Designing a minibinder for flagellar modification protein B

This site on flagellar modification protein B, from an unclassified Planctomycetota bacterium, mixes charged, polar and hydrophobic groups across helices and loops. A binder must cover the hydrophobic ones while finding partners for the polar groups it cuts off from water. The starting design is a helical minibinder of 79 residues. Every structure and every effect on binding here is a computational judgment, not a measurement.

Target sequence: MMILCTICARGGSKGVPNKNIRELSGKPLIAHTIEQALSAKFIDRVVVSTDAEKIANIASQYGAEVPFLRPQSLATDDAPKLPVVKHAVKFYIENLKFTPDYVIDLDPTSPLRTLEDIERSLTLIMNDSGCDSVITGYRSNKNPYFNMVEINSEGFADLCKKTDDRICRRQDAPVVYAMNASIYVWKTDVLFQQAEIISGKVKFVEMPENRSIDIDSETDFRLVELLLEERHKQ

Starting binder: MDEEFEAELEREFAEASSTLEFLAIASQLAAYLLDIKDREEKERLVDIYLRVLRKYYPKFQGEESFEQYRRHFIRRVLR

The two are predicted to dock like this:
């Protein structure tokens, strides 16, 4: 059984300049994710997909493979994740003669995941022949049936989703989850058949909200650093 | 055989004209070395690889980071 881990990190960022190489608790942000992947004995190969040579250099220094630079067509601000992952996996199959059975993608801007979170996600898909992919996230306090609205073309608000029954309290609403974009797992053959992240039979691994922070701002960096410091005290 | 391996590594790294070419060579060698089943042979070839790599690493990655790369490489390949 062969497992390829992809870490997708482009050089451009809008919220925090040079986010992936900015120092967080004494090492570049991306290095936290690289080290997590390399410490997992069940991961055979770790690749960083990037369009930026400086990110490629840092990734290699921390032990990740960078056998290509990401094509510019896949490095735009609106480039979807799935084509980026497919490109990396296709390169390993065709150019490096390495055919993974499973692909794990780890988002470098969500660094608070643990090895257990990764292992649970892999185990879930391995133990279910009917499962096409796995995503992670947390139970949401915001709920499209109760306290999330859309604004229509006339400027008026209404709930994102409605049911036949009136919902007066949050506990009466259907349980919903927020994706945290931290861990994705696919069966390799399914990956190449999918056009969208949520397609086919997807299973969900719940992570706590405090391990689900995606870094988009200076405030996010400071919060993540605090949480890492608290983890090391324990 | 070890001398032929070393000579081929020297040629490939000396001919690399970019960081990407350097990283591609290193990635292919990591795959090759991972697949070696005989532990003593693997250790010998890893030693040769790292000795040759040390000569070319500063040109593409800077002098200071070689030891960090070496530690991660050994942990992955010789585990």
């Amino acid at each position: 059984m062969m497992i390829l881990c992809t870490i997708c990190a482009r050089g451009g960022s809008k919220g925090v300049p040079n986010k992936n190489i900015r120092e967080l608790s004494g090492k570049p942000l991306i290095a936290h994710t690289i080290e997590q992947a390399l410490s997992a004995k069940f991961i055979d190969r770790v690749v960083v997909s990037t369009d930026a040579e400086k990110i490629a250099n840092i990734a290699s220094q921390y032990g990740a493979e960078v056998p290509f630079l990401r094509p510019q067509s896949l490095a735009t601000d609106d480039a979807p994740k799935l084509p980026v992952v497919k490109h990396a996996v296709k390169f390993y199959i065709e150019n490096l003669k390495f055919t993974p059975d499973y692909v794990i993608d780890l988002d470098p801007t969500s660094p608070l995941r643990t090895l257990e979170d990764i292992e649970r996600s892999l185990t879930l898909i391995m133990n279910d022949s009917g499962c096409d992919s796995v995503i992670t996230g947390y139970r949401s306090n915001k709920n499209p049936y109760f306290n999330m609205v859309e604004i229509n073309s006339e400027g008026f608000a209404d709930l994102c989703k409605k049911t036949d029954d009136r919902i007066c309290r949050r506990q009466d609403a259907p349980v919903v989850y927020a994706m945290n974009a931290s861990i994705y797992v696919w069966k390799t053959d399914v990956l190449f058949q999918q056009a969208e992240i949520i397609s086919g039979k997807v299973k969900f691994v719940e992570m706590p909200e405090n391990r689900s922070i995606d870094i988009d701002s200076e405030t996010d960096f400071r919060l993540v650093e605090l949480l890492l410091e608290e983890r090391h005290k324990q | 055989m070890d001398e032929e391996f070393e000579a081929e590594l020297e040629r490939e790294f000396a001919e690399a004209s970019s960081t990407l070419e350097f990283l591609a060579i290193a990635s292919q060698l990591a795959a090759y070395l991972l697949d070696i089943k005989d532990r003593e042979e693997k250790e010998r070839l890893v030693d040769i690889y790292l000795r040759v790599l040390r000569k070319y690493y500063p040109k593409f990655q800077g002098e200071e980071s070689f030891e960090q790369y070496r530690r991660h490489f050994i942990r992955r390949v010789l585990r």

Binder Leu23 rests against target Ala56 and Ser60, while binder Gln28 grazes target Leu96. Does changing Leu23 to Pro and Gln28 to His cost anything in predicted binding?

Prediction: Yes, binding suffers, and the starting design remains the running best. The candidate cannot be placed reliably on the target. Proline probably disturbs the binder's second helix, although the two substitutions are not tested separately.

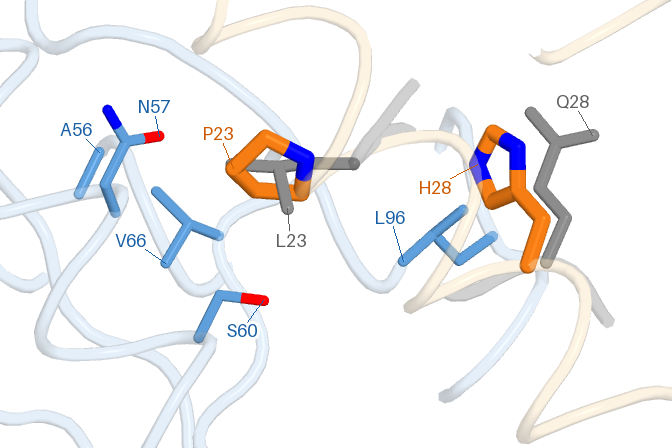
Leu23 to Pro and Gln28 to His near target Ala56, Ser60 and Leu96, with old side chains gray, new ones orange and target residues blue. Only one of the repeated predictions is pictured each time, with dashes for its possible hydrogen bonds; the discussion ignores those that don't recur across predictions.

Binder His72, in the fourth helix, lies against target Tyr62. Does His72 to Asn improve predicted binding, or is it a liability?

Prediction: It is a liability and is dropped. No dependable binding arrangement emerges, perhaps because this version of the interface relies on the histidine ring's packing.

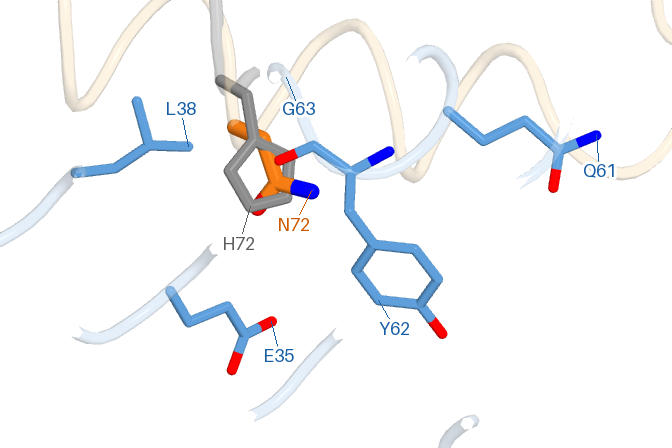
His72 to Asn beside target Glu35, Gln61 and Tyr62.

Binder Leu23 contacts target Ala56 and Ser60, and binder Leu34 just reaches target Arg45. In which direction do Leu23 to Ser and Leu34 to Tyr shift predicted affinity?

Prediction: Neither; affinity is likely about unchanged, and the running best stays. Ser23 hydrogen-bonds to the backbone of target Val66, and Tyr34 meets target Met2 and Asp44. The binder shifts, losing hydrogen bonds to target Glu53 and Asn57, so gains and losses may cancel.

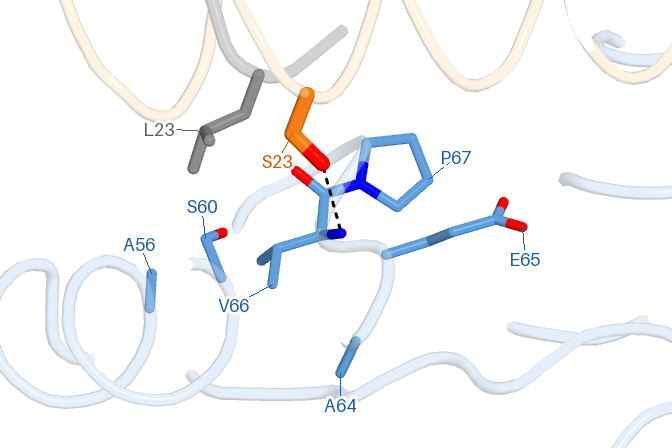
Leu23 to Ser near target Ala56, Ser60 and Val66.

Binder Tyr69, in the fourth helix, only brushes target Ser60 and Gln61. How does Tyr69 to Arg change predicted affinity?

Prediction: It probably lowers it, so tyrosine stays. The binder's placement becomes uncertain, which such faint original contacts do not explain.

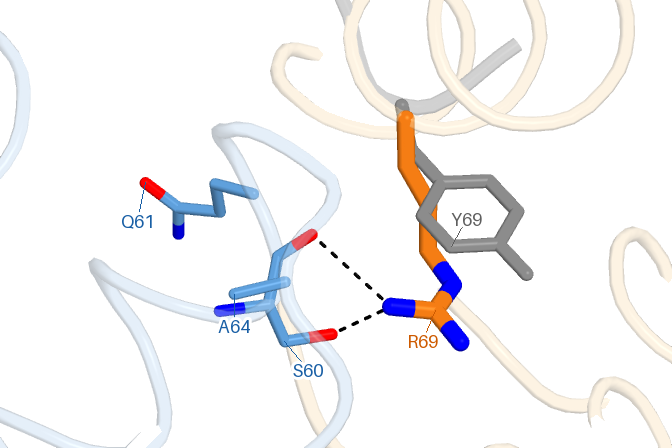
Tyr69 to Arg beside target Ser60, Gln61 and Ala64.

Binder Gln61, in the third helix, touches and hydrogen-bonds to target Asn57. Is the Gln61 to Tyr candidate expected to hold the target as well as before?

Prediction: No, it holds on less well and is set aside. No convincing complex forms. A bulky ring may be unable to reproduce the flexible amide's hydrogen bond.

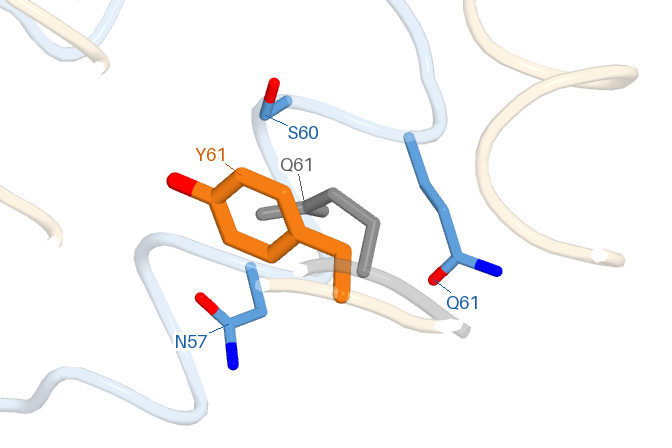
Binder Gln61 to Tyr near target Asn57, Ser60 and Gln61.

Along the binder's second helix, Leu20 contacts target Leu69, and Leu23 contacts target Ala56 and Ser60. Binder Ala24 skims target Val66 and Pro67, and binder Leu34 skims target Arg45. Do Leu20 to Asp, Leu23 to Glu, Ala24 to Leu and Leu34 to Phe together cost any predicted binding?

Prediction: Yes, binding weakens, and none is kept. The candidate has no trustworthy position on the target. Burying carboxylates in place of leucines is plausibly costly, but no single substitution can be blamed.

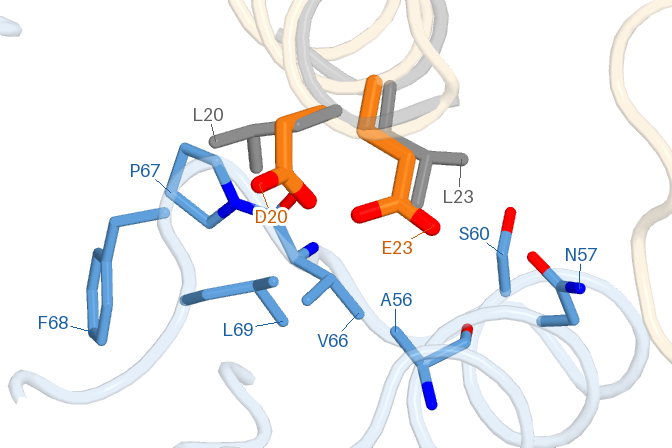
Leu23 to Glu and Leu20 to Asp, overlaid on the earlier design's pose, near target Ala56, Ser60 and Leu69.

Binder Leu20 leans on Leu69 in a target loop. Does Leu20 to Trp improve predicted binding, or is it a liability?

Prediction: It improves binding greatly, giving a new running best. Trp20 keeps target Leu69 and also reaches target Thr50, Asp51, Ala52, Glu53, Ala56 and Phe68. The broad indole ring apparently fills space between the target's loops and helix that leucine leaves empty.

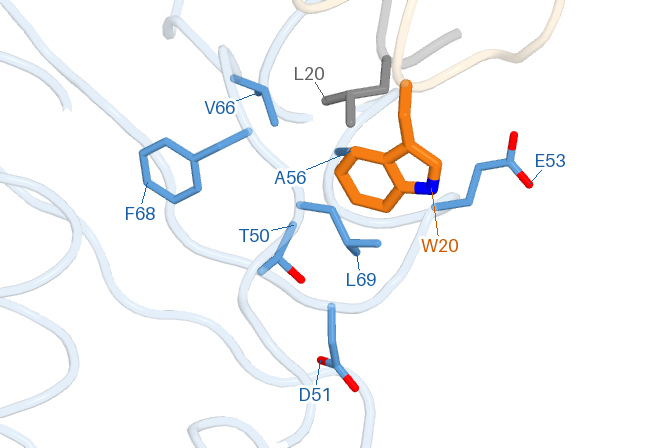
Leu20 to Trp among target Thr50, Asp51, Glu53, Ala56, Phe68 and Leu69.

Binder Ala31 grazes target Arg45, while binder Ser65 touches and hydrogen-bonds to target Gln61. Which way do Ala31 to Gly and Ser65 to Glu move predicted affinity?

Prediction: Upward; affinity likely rises, and both join Trp20 in the running best. Gly31 lightly touches target Arg45 and Glu65. The binder's own Glu65 stays against target Gln61 without the hydrogen bond. These contacts do not explain the gain.

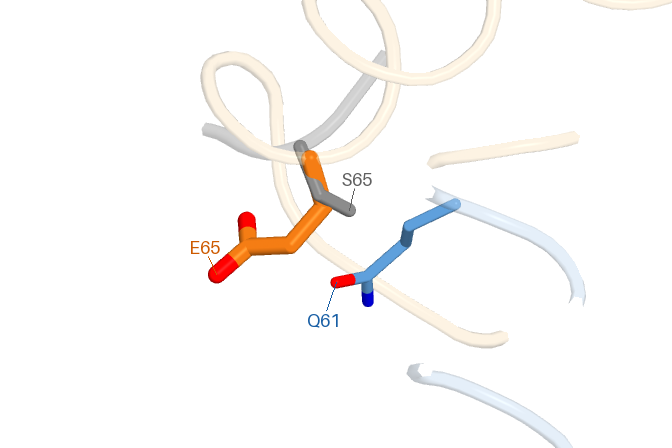
Binder Ser65 to Glu beside target Gln61.

Binder Ala30, in the second helix, scarcely reaches target Glu65. How does Ala30 to Arg change predicted affinity?

Prediction: It probably leaves it unchanged, and the candidate is not adopted. Arg30 lies against target Gly63 and Glu65, hydrogen-bonding to the glycine's backbone. Meanwhile, binder Arg76 trades its salt bridge with target Glu65 for backbone hydrogen bonds elsewhere, which may amount to an even exchange.

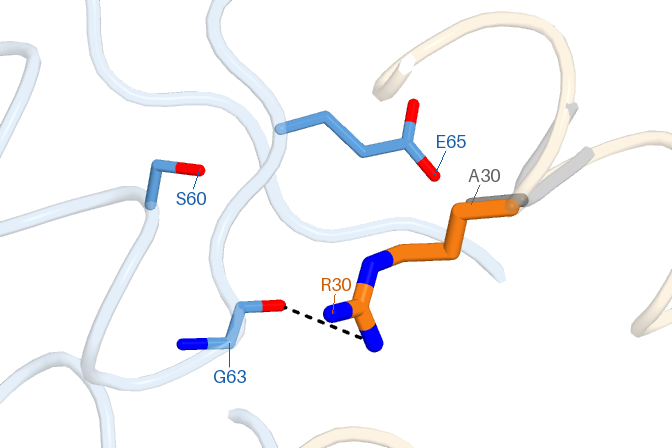
Ala30 to Arg near target Ser60, Gly63 and Glu65.

Binder Thr19 hydrogen-bonds to target Glu53, binder Ala30 brushes target Glu65, and binder Glu65 meets target Gln61. Binder His72 contacts target Glu35 and Tyr62, bonding to the latter's backbone. With Thr19 to Asn, Ala30 to Arg, Glu65 to Arg and His72 to Asn, is the binder expected to hold on as well?

Prediction: Yes, and even better, so all four enter the running best. Asn19 hydrogen-bonds to target Glu53 and Asn57. Arg30 bonds to the backbone of target Gly63 and forms a salt bridge with target Glu65, despite the nearby positive charge of target Arg45. Binder Arg65 rests on target Gln61, while binder Asn72 bonds to that residue's backbone and touches target Tyr62. Alone, Arg30 is neutral and Asn72 harms the starting design, so context appears to matter, and no single substitution earns the credit.

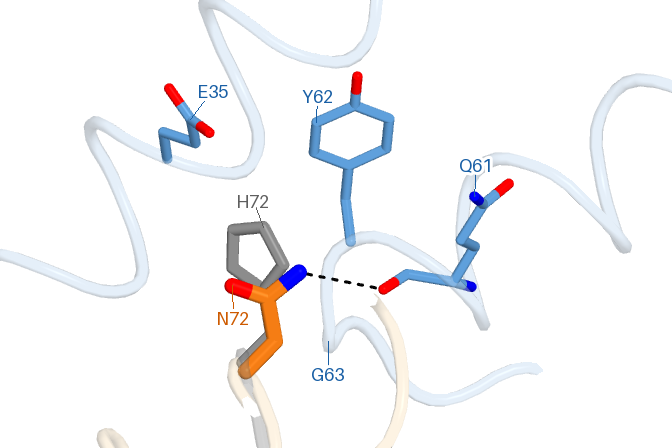
His72 to Asn near target Glu35, Gln61, Tyr62 and Gly63.

Binder Trp20 now nestles among target Asp51, Ala52, Glu53, Ala56, Phe68 and Leu69. Does Trp20 to Arg cost anything in predicted binding?

Prediction: Yes, a great deal, and tryptophan stays. Arg20 hydrogen-bonds to the backbone of target Pro67 but loses the ring's packing. Despite the nearby acids, this spot seems to reward a broad hydrophobic surface over positive charge.

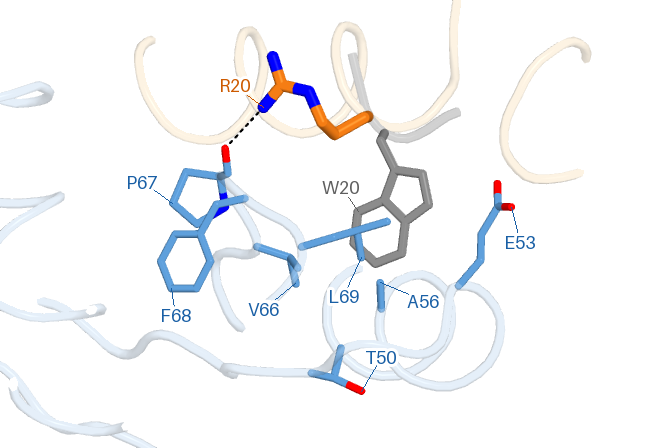
Trp20 to Arg among target Glu53, Ala56, Pro67, Phe68 and Leu69.

The binder's terminal Arg79 hydrogen-bonds to the backbone of target Leu38. Does Arg79 to Glu improve predicted binding, or is it a liability?

Prediction: Neither; it is neutral, and the running best stands. Glu79 makes no lasting target contact, while binder Arg76 gains hydrogen bonds to the backbone of target Ile43 and Asp44. Either the tail contributes little, it seems, or Arg76 compensates.

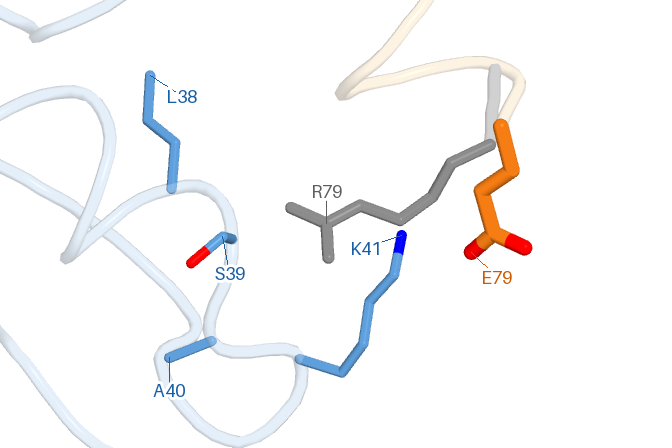
Arg79 to Glu near target Leu38, Ser39 and Lys41.

Binder Asn19 bonds to target Glu53 and Asn57. Binder Ala24 and Tyr69 rest on target Pro67 and Ser60, respectively, and binder Leu34 skims target Asp44, Arg45 and Glu65. In which direction do Asn19 to Tyr, Ala24 to Leu, Leu34 to Asp and Tyr69 to Gln shift predicted affinity?

Prediction: Downward; affinity likely drops sharply, and none is retained. The complex is no longer modelled with confidence. Lost hydrogen bonds and crowding at target Pro67 are possible causes, though neither is isolated.

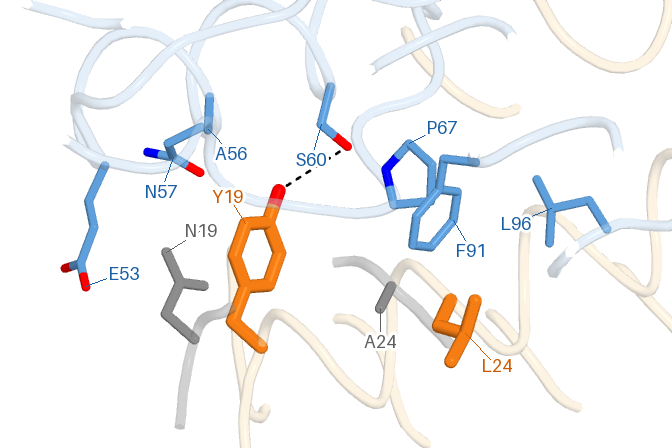
Asn19 to Tyr and Ala24 to Leu near target Glu53, Asn57 and Pro67.

Binder Leu23 touches target Ala56, and binder Arg30 pairs with target Gly63 and Glu65. Binder Gly31 grazes target Arg45 and Glu65, while binder Gln68 hydrogen-bonds to target Gln61 and Tyr62. How do Leu23 to Arg, Arg30 to Tyr, Gly31 to Val and Gln68 to Asn change predicted affinity?

Prediction: They probably lower it greatly, and the candidate is discarded. It finds no reliable fit. Crowding a charge against target Ala56, removing a salt bridge and shortening an amide side chain could each contribute.

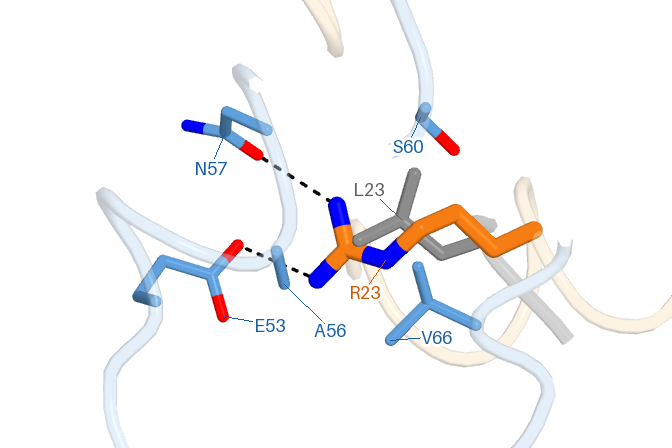
Leu23 to Arg near target Glu53, Ala56 and Ser60.

Binder Ser27 sits against target Glu65 and Pro67 and bonds to the backbone of target Val66. Binder Gln68 bonds to target Gln61 and Tyr62. With Ser27 to Asn and Gln68 to Leu, is the binder expected to hold on as well?

Prediction: No, it holds on far less well, and neither is kept. Asn27 preserves the backbone bond, while Leu68 keeps the packing but loses the hydrogen bonds. Binder Trp20 also loses target Asp51, Ala52 and Glu53, suggesting that the pair partly unseats the ring.

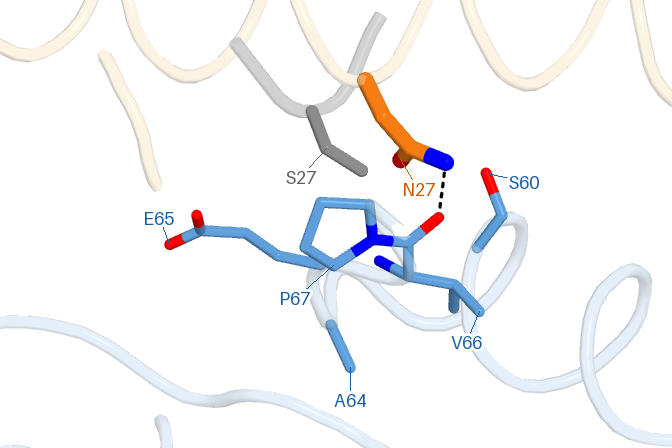
Ser27 to Asn beside target Glu65, Val66 and Pro67.

The best design overall carries Thr19 to Asn, Leu20 to Trp, Ala30 to Arg, Ala31 to Gly, Ser65 to Arg and His72 to Asn. Its interface is confidently modelled, and it is predicted to bind far better than the start.

Final binder: MDEEFEAELEREFAEASSNWEFLAIASQLRGYLLDIKDREEKERLVDIYLRVLRKYYPKFQGEERFEQYRRNFIRRVLR

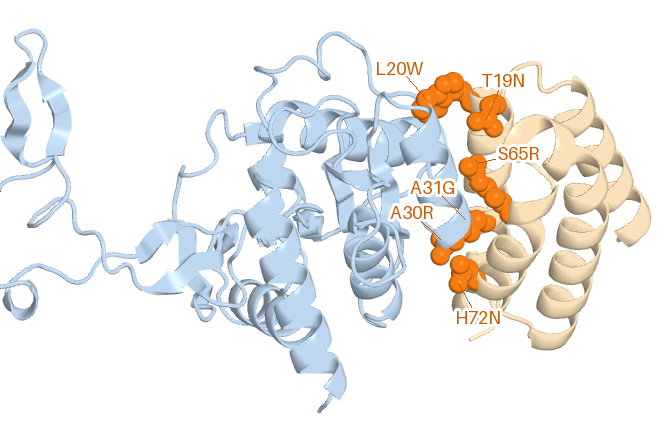
The final complex, with the target pale blue, the binder pale orange and side chains that differ from the start as orange spheres.

The predictions favor an interface carried by the binder's second and fourth helices. The clearest preference is for tryptophan at binder position 20, spanning the surface from target Asp51 and Ala56 across to Phe68 and Leu69. Evidence from grouped substitutions, which is less certain, favors an uncharged residue at binder position 23 and small ones at 24 and 27. Around these, the favored design pairs binder Asn19 with target Glu53 and Asn57, binder Arg30 with target Glu65, binder Gln61 with target Asn57, and binder Gln68 with target Gln61 and Tyr62.

On the binder, the predictions argue against charge at 20 or 23, proline at 23, tyrosine at 61 and arginine at 69. Asparagine at 72 appears to depend on its surroundings, whereas position 79 tolerates even a reversal of charge.